Client: The target is a nuclear transport factor 2 family protein from Burkholderiaceae: MEDHLLILHLLQDYLDALHKGDATSLSEVFDADAAVIGMVRGEAVHKPVATYLDGVANRKSPQALGEPYRMQILSVQVVGHIASANVHVPLLGNNYYNFLSLRKRDGRWWIVNKLYAHVDT

The starting antibody Fv is: VH: EVQLLESGGGLVQPGGSLRLSCAVSGITVNNLSINWVRQAPGKGLEWIGIIASEELIGYATWAKGRFTISRDNSKNTVYLQMNSLRAEDTAVYYCARLRLGRQYGLALTLWGQGTLVTVSS VL: DIQMTQSPSSVSASVGDRVTITCQSSPSIDSNALSWYQQKPGKAPKLLIYEASTLQSGVPSRFSGSGSGTDFTLTISSLQPEDFATYYCGGFDRKRIPFTFGGGTKVEIK

Predicted complex (target, then binder):
Amino acid sequence: MEDHLLILHLLQDYLDALHKGDATSLSEVFDADAAVIGMVRGEAVHKPVATYLDGVANRKSPQALGEPYRMQILSVQVVGHIASANVHVPLLGNNYYNFLSLRKRDGRWWIVNKLYAHVDT
Amino acid sequence: EVQLLESGGGLVQPGGSLRLSCAVSGITVNNLSINWVRQAPGKGLEWIGIIASEELIGYATWAKGRFTISRDNSKNTVYLQMNSLRAEDTAVYYCARLRLGRQYGLALTLWGQGTLVTVSS
Amino acid sequence: DIQMTQSPSSVSASVGDRVTITCQSSPSIDSNALSWYQQKPGKAPKLLIYEASTLQSGVPSRFSGSGSGTDFTLTISSLQPEDFATYYCGGFDRKRIPFTFGGGTKVEIK
Repeated sequence: MEDHLLILHLLQDYLDALHKGDATSLSEVFDADAAVIGMVRGEAVHKPVATYLDGVANRKSPQALGEPYRMQILSVQVVGHIASANVHVPLLGNNYYNFLSLRKRDGRWWIVNKLYAHVDT
Repeated sequence: EVQLLESGGGLVQPGGSLRLSCAVSGITVNNLSINWVRQAPGKGLEWIGIIASEELIGYATWAKGRFTISRDNSKNTVYLQMNSLRAEDTAVYYCARLRLGRQYGLALTLWGQGTLVTVSS
Repeated sequence: DIQMTQSPSSVSASVGDRVTITCQSSPSIDSNALSWYQQKPGKAPKLLIYEASTLQSGVPSRFSGSGSGTDFTLTISSLQPEDFATYYCGGFDRKRIPFTFGGGTKVEIK
């Protein structure tokens, strides 16, 4: 129960930071060695989280563009010190889904992998 | 920005039931951990319970069995169902958002203005 | 559930005075689980301090918090007229999910 609550709040912080384009806050929920892997309109993506965070910092955020907040946490499953989460991230003209892998380290949860795709509607 | 607005308070007879609403604007409700807190006239604050997800709902020991928290994502609203009401349930009822701090502490960061429930014959 | 015992129940002080409010938890709690709230008459509470000692954005620096384990303190270093309010501590036990408030301290300006 405690871990599930902590992960839900970590995910709330993750989604808030995406909406605001707050790369500093995003960096605080990702493991430094995390990978961002995905498929965006036919293009494969595989980058370190540091490169991903630079991209967030150098773009206009959904909040700055006046986009409504429509992101949702879909599910969280926790098994001991590992977890997975599914989130829906419609932003900046894309219908993203994220499959996040998380690990607990020293009493704190970290995103260690973001697997994502744009899904046509 | 993010706002919480309680409604549904009013006069109810002892033994009756009442459902309160906490309408959320500025963010998707399923990305929040929403708490109910009450305050009897001239008294202190009393925590009732929390909904963080459909799978994570918790209550104060005194509230279990009579009070039920639920959420309707399509209406962006959290509910407090109160049954078998008694005179001592007369209070202002607040909803409040729980957030995680940098040291992984939890606090009630945003409050609604409250709705009055009066239980009287 | 956690028990939070808050003292004093009220204090009367002059503008410029140092005011100290204490909160004791039973059982002990992590410092990061303790928060302080201000409530003015007819208004909803607002968060002042979270994680025992971290000021919420927009809260004046005359407010400070300290403590750990079972004993926590809120200090107003130089009381101002707008600080007339009731103050509550709150504790959240992540392991058991209950949140508990102290009984409150009413601060009155002489």

Consultant: All structures and outcomes here are computed predictions, with no experiment to confirm them.

Client: Numbering sequentially along each chain, what does heavy-chain S to L at position 53 do?

Consultant: It is predicted to be damaging. In CDR-H2, the small serine rests against target L8. The leucine variant cannot be placed reliably on the target, so crowding is only a possible explanation. The starting design remains the running best.

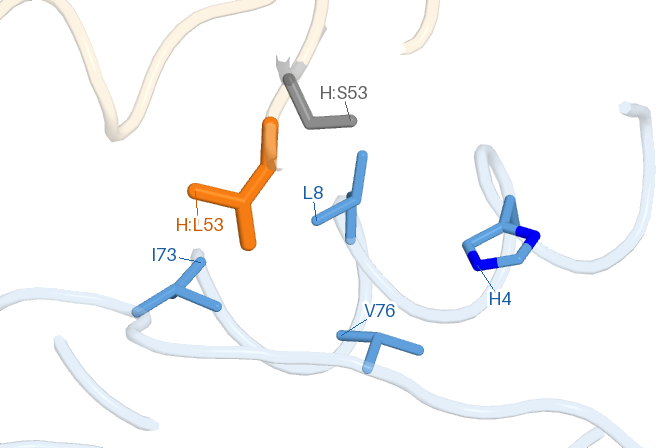
Heavy-chain S to L at position 53, with the old side chain gray, the new one orange, and target H4, L8, I73 and V76 blue. Only one of the repeated predictions is pictured each time, with dashes for its possible hydrogen bonds; the text counts only contacts that most of the models share.

Client: And heavy-chain L to P at position 56?

Consultant: The predicted effect is negative. This CDR-H2 leucine covers target M1, H4 and L5, while the proline variant's placement is uncertain. Proline has less reach and constrains the backbone, either of which could spoil the fit.

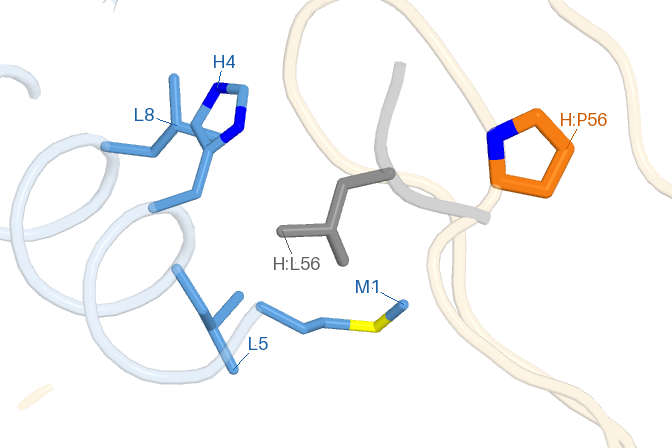
Heavy-chain L to P at position 56, overlaid on the earlier pose, with target M1, H4, L5 and L8.

Client: What about heavy-chain G to H at position 101?

Consultant: That is predicted to be advantageous, and it enters the running best. Neither residue holds a lasting target contact. Nearby in CDR-H3, however, Q103 now lies against target R108 and W109 and hydrogen bonds to the W109 backbone, while heavy-chain Y104 stops packing against R108. Replacing flexible glycine may favor a different loop shape.

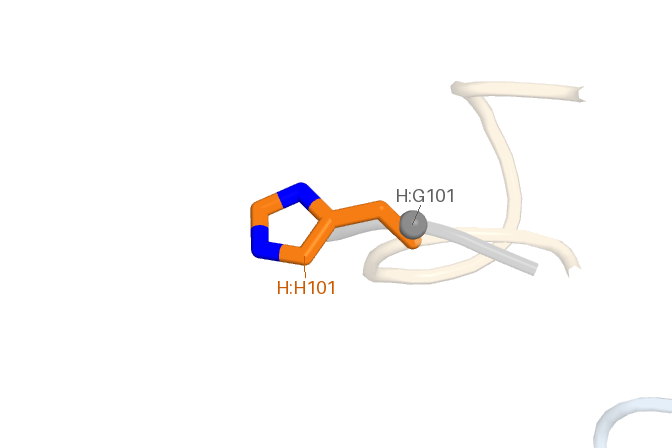
Heavy-chain G to H at position 101, with no target residue near enough to draw.

Client: How does heavy-chain T to F at position 28 fare?

Consultant: The predicted effect is strongly positive, so it is carried forward. In CDR-H1, threonine hydrogen bonds to the backbone of target Y69 and M71 and touches Y69 and Q72. Phenylalanine gives up those bonds and lies against target R70 and Q72, whose long side chains plausibly suit a broad ring. Among other shifts, heavy-chain N30 gains a hydrogen bond to target Q72, and heavy-chain N31 loses one to target Y69.

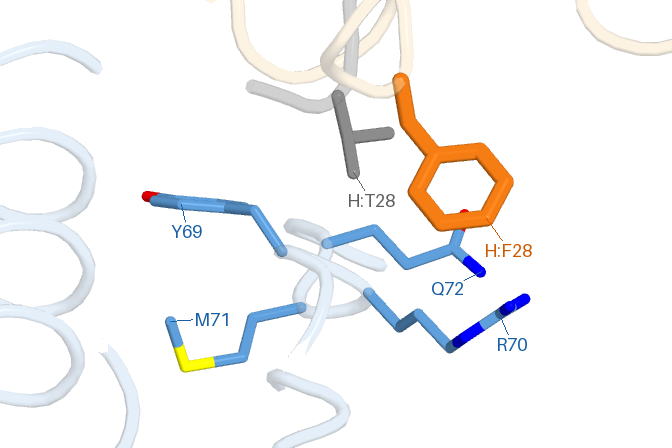
Heavy-chain T to F at position 28, with target Y69, R70, M71 and Q72.

Client: What happens with heavy-chain Q to E at position 103?

Consultant: This substitution is predicted to be damaging. Glutamine's contacts with target R108 and W109 disappear, and glutamate finds no stable partner. Heavy-chain R102 gains a bond to the target E28 backbone but sits near the like-charged target R108. The two side chains are similar in shape, so glutamine's neutrality or ability to donate a hydrogen bond may matter.

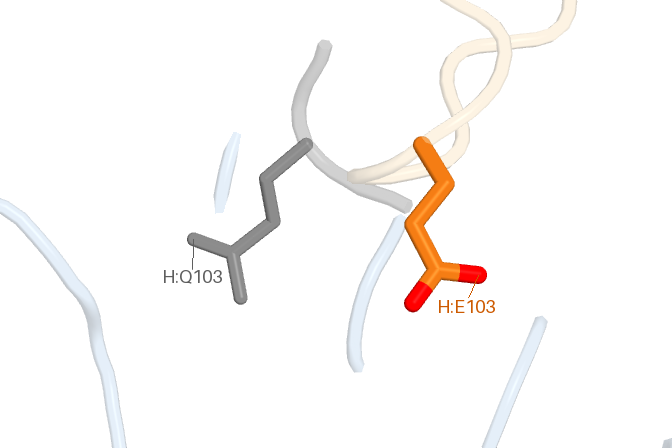
Heavy-chain Q to E at position 103, with the old binder overlaid on the new pose and no target residue close enough to show.

Client: And heavy-chain F to N at position 28?

Consultant: It is predicted to be severely damaging. Asparagine recovers a hydrogen bond to the target M71 backbone but loses the ring's packing against R70 and Q72. Heavy-chain N30 also loses its bond to target Q72. Covering this surface appears to be worth more than bonding to its backbone.

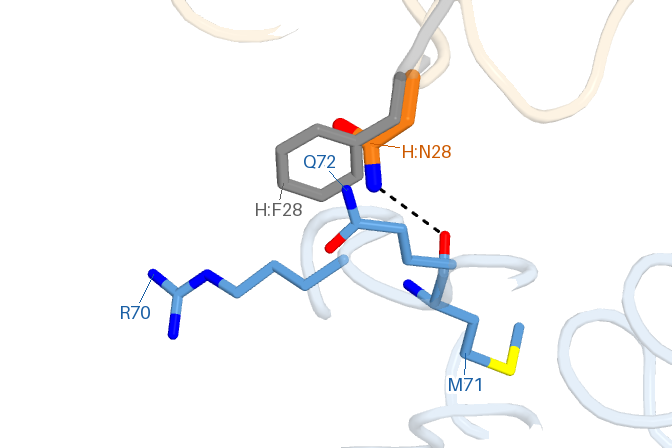
Heavy-chain F to N at position 28, with target R70, M71 and Q72.

Client: What does the round with heavy-chain L to I at position 32 show?

Consultant: Its predicted effect is negative. Both residues only graze target Q12, but packing is lost between heavy-chain I27 and target Y69, and between heavy-chain Q103 and target W109. Isoleucine branches closer to the backbone and may shift CDR-H1.

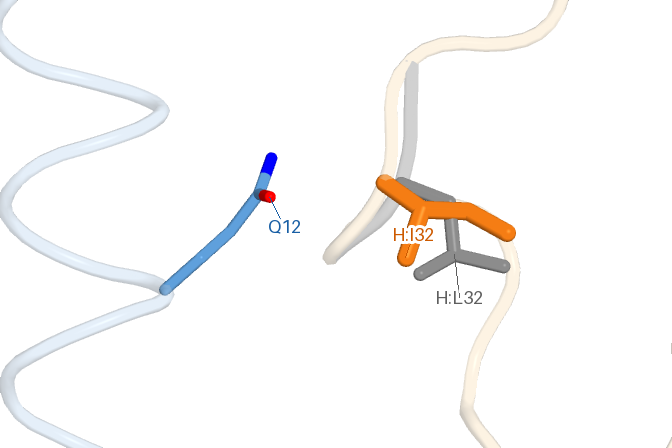
Heavy-chain L to I at position 32, with target Q12.

Client: How about heavy-chain E to R at position 55?

Consultant: This one is predicted to be advantageous and joins the running best. The charge reverses in CDR-H2, yet either side chain merely brushes target H4. The contacts do not explain the gain.

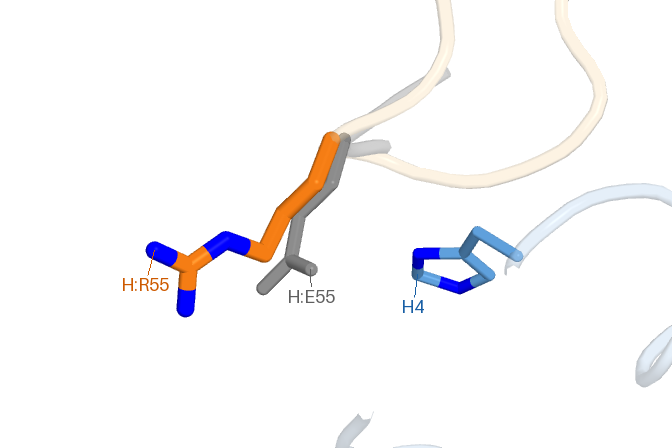
Heavy-chain E to R at position 55, with target H4.

Client: What about two heavy-chain substitutions together, G to R at position 26 and L to W at position 100?

Consultant: Their predicted effect is strongly negative. Position 26 in CDR-H1 hardly reaches target Y69 either way. In CDR-H3, tryptophan retains leucine's contacts with target L6 and H9 and adds L5. Heavy-chain R97 trades a hydrogen bond to target Q12 for a salt bridge with D16. These contacts do not account for the loss, and neither substitution can be blamed alone.

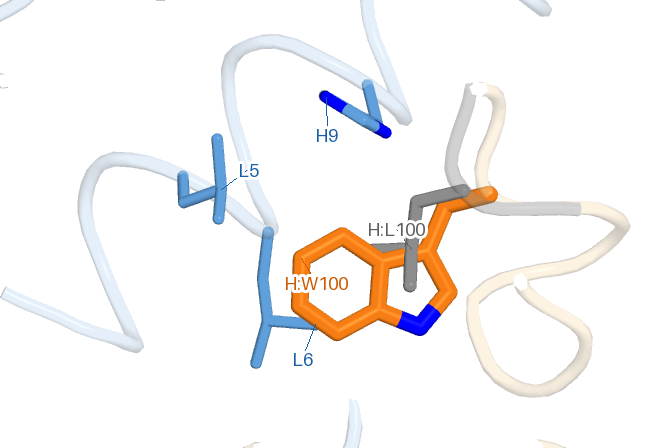
Heavy-chain L to W at position 100, with target L5, L6 and H9.

Client: And heavy-chain F to L at position 28?

Consultant: That is predicted to be highly damaging. Leucine still touches target R70 and Q72, though heavy-chain R97 loses its bond to target Q12. With threonine, asparagine and leucine all trailing phenylalanine, I infer that the large, flat ring supplies something beyond hydrophobicity.

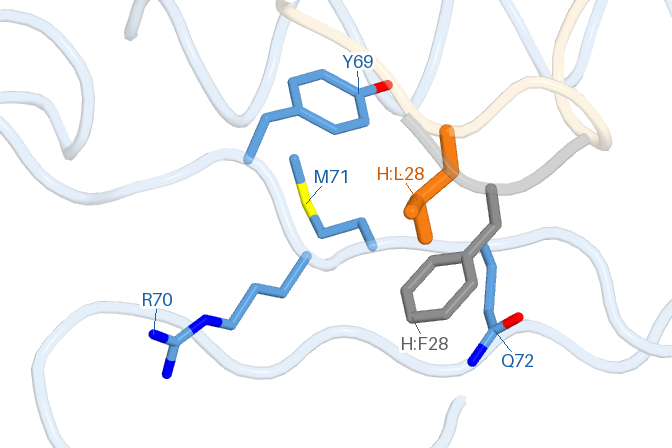
Heavy-chain F to L at position 28, with target Y69, R70, M71 and Q72.

Client: What comes of heavy-chain N to D at position 31 with heavy-chain L to Y at position 98?

Consultant: The pair is predicted to be severely damaging. Heavy-chain N31 hydrogen bonds to target Q12 and the backbone of M71 and I73, whereas heavy-chain L98 only skims target L5 and H9. The variant has no trustworthy pose. Aspartate lacks asparagine's side-chain donor and tyrosine adds bulk, but their effects cannot be separated.

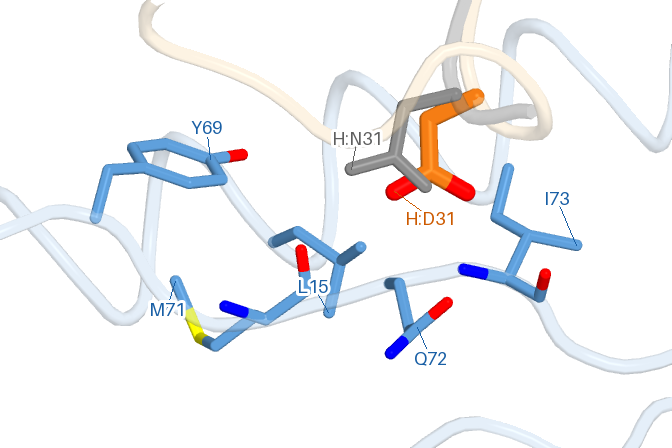
Heavy-chain N to D at position 31, overlaid on the earlier pose, with target L15, Y69, M71, Q72 and I73.

Client: How does heavy-chain L to K at position 56 compare?

Consultant: Here the predicted effect is strongly negative. Lysine keeps contact with target H4 but loses M1 and L5. Those greasy side chains probably make poor company for a charged group. Together with the proline result, this suggests a need for both nonpolar character and leucine's shape.

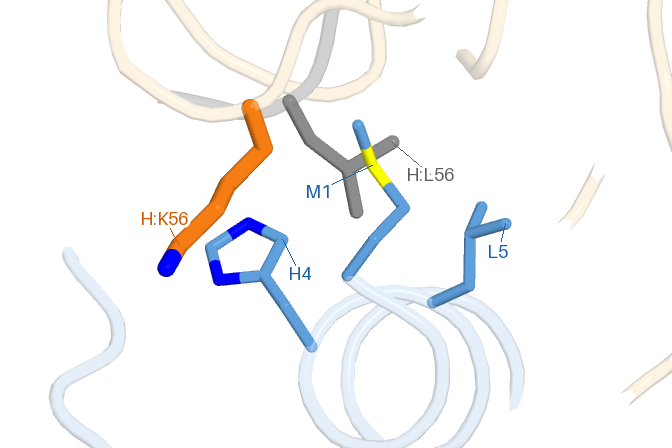
Heavy-chain L to K at position 56, with target M1, H4 and L5.

Client: And heavy-chain R to G at position 99?

Consultant: It is predicted to be very damaging. This CDR-H3 arginine forms salt bridges with target D13 and D16, while glycine scarcely reaches target H9. Hydrogen bonds also vanish from heavy-chain S33 and L100 to target H9, and from heavy-chain R97 to target Q12. Arginine seems both to match the acidic patch and to steady its neighbors.

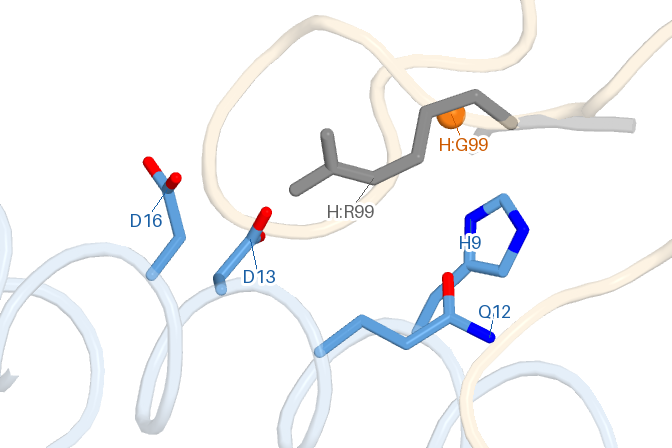
Heavy-chain R to G at position 99, with target H9, Q12, D13 and D16.

Client: What if heavy-chain N to D at position 30 accompanies that R to G at position 99?

Consultant: The predicted effect is again strongly negative. The same salt bridges and neighboring bonds are lost. Aspartate keeps asparagine's hydrogen bond to target Q72 but not the one to the I73 backbone. Removing arginine could explain the result by itself, so this round says little about position 30.

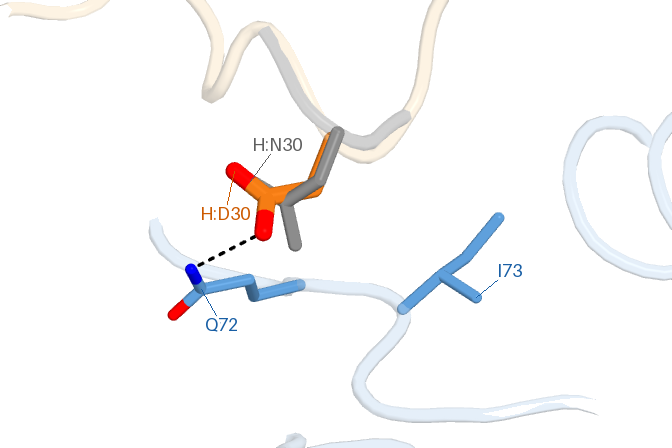
Heavy-chain N to D at position 30, with target Q72 and I73.

Client: How about heavy-chain S to N at position 53 with heavy-chain Q to K at position 103?

Consultant: Together they are predicted to be damaging. Asparagine hydrogen bonds to target H4, where serine only lightly touches H4 and L8. Lysine forms a salt bridge with target E28 in place of glutamine's contacts with R108 and W109, and heavy-chain R102 again approaches the like-charged target R108. The new bonds may not repay those costs, though neither substitution is isolated.

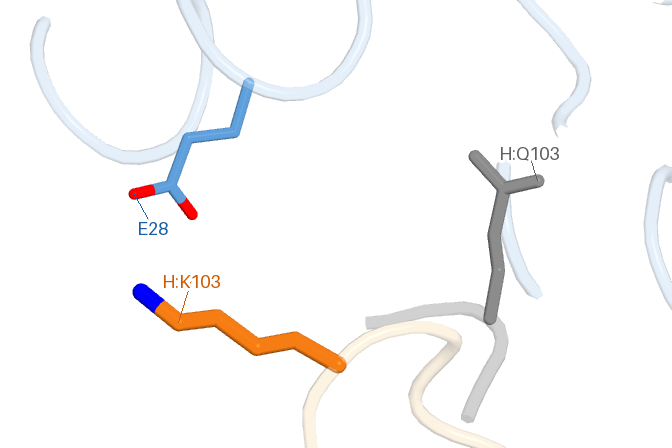
Heavy-chain Q to K at position 103, with target E28 and the old binder overlaid on the new pose.

Client: And heavy-chain Y to R at position 104 with light-chain R to I at position 94?

Consultant: The predicted effect is positive, and both enter the running best. Heavy-chain position 104 has no persistent target contact before or after. In CDR-L3, isoleucine gives up arginine's salt bridge with target E2, still touches that residue, and adds L5 and L6. Heavy-chain R99 gains hydrogen bonds to target Q12 and the H9 backbone. Covering the leucines plausibly helps, but the credit belongs to the pair.

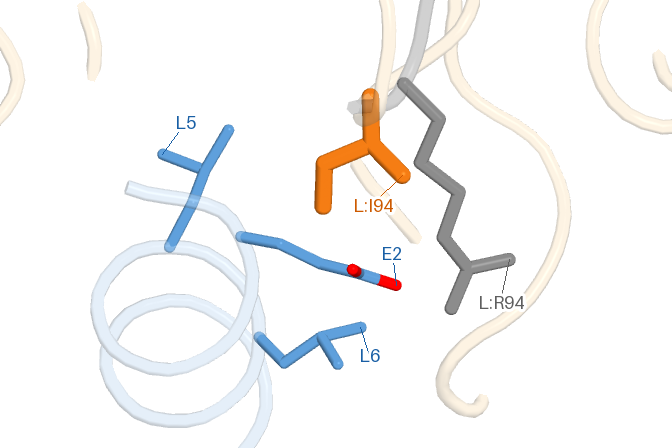
Light-chain R to I at position 94, with target E2, L5 and L6.

Client: Which design is best overall?

Consultant: It carries heavy-chain F28, R55, H101 and R104 with light-chain I94. Relative to the start, the predicted effect is strongly positive, and the interface is modelled with confidence.

Its sequence is: VH: EVQLLESGGGLVQPGGSLRLSCAVSGIFVNNLSINWVRQAPGKGLEWIGIIASERLIGYATWAKGRFTISRDNSKNTVYLQMNSLRAEDTAVYYCARLRLHRQRGLALTLWGQGTLVTVSS VL: DIQMTQSPSSVSASVGDRVTITCQSSPSIDSNALSWYQQKPGKAPKLLIYEASTLQSGVPSRFSGSGSGTDFTLTISSLQPEDFATYYCGGFDIKRIPFTFGGGTKVEIK

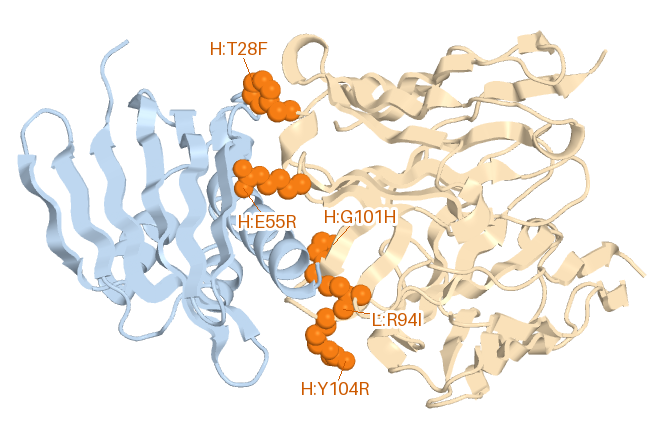
The whole final complex, with the target pale blue, the binder pale orange and side chains that differ from the start as orange spheres.

Client: What does this target want from a binder?

Consultant: Along target Y69 to I73, the predictions favor an aromatic ring at heavy-chain position 28, beside heavy-chain N30 and N31 bonding to the target backbone. Target D13 and D16 call for a long, positive side chain, heavy-chain R99. Around target M1, L5 and L6, nonpolar cover is favored, most clearly from heavy-chain L56, with heavy-chain L100 and light-chain I94 supported only by paired substitutions. At target R108 and W109, the preference is for the neutral amide of heavy-chain Q103. Heavy-chain H101 and R55 are favored despite little direct contact.

On the heavy chain, the predictions argue against smaller, nonaromatic residues at 28, isoleucine at 32, leucine at 53, proline or lysine at 56, glycine at 99, and glutamate or possibly lysine at 103.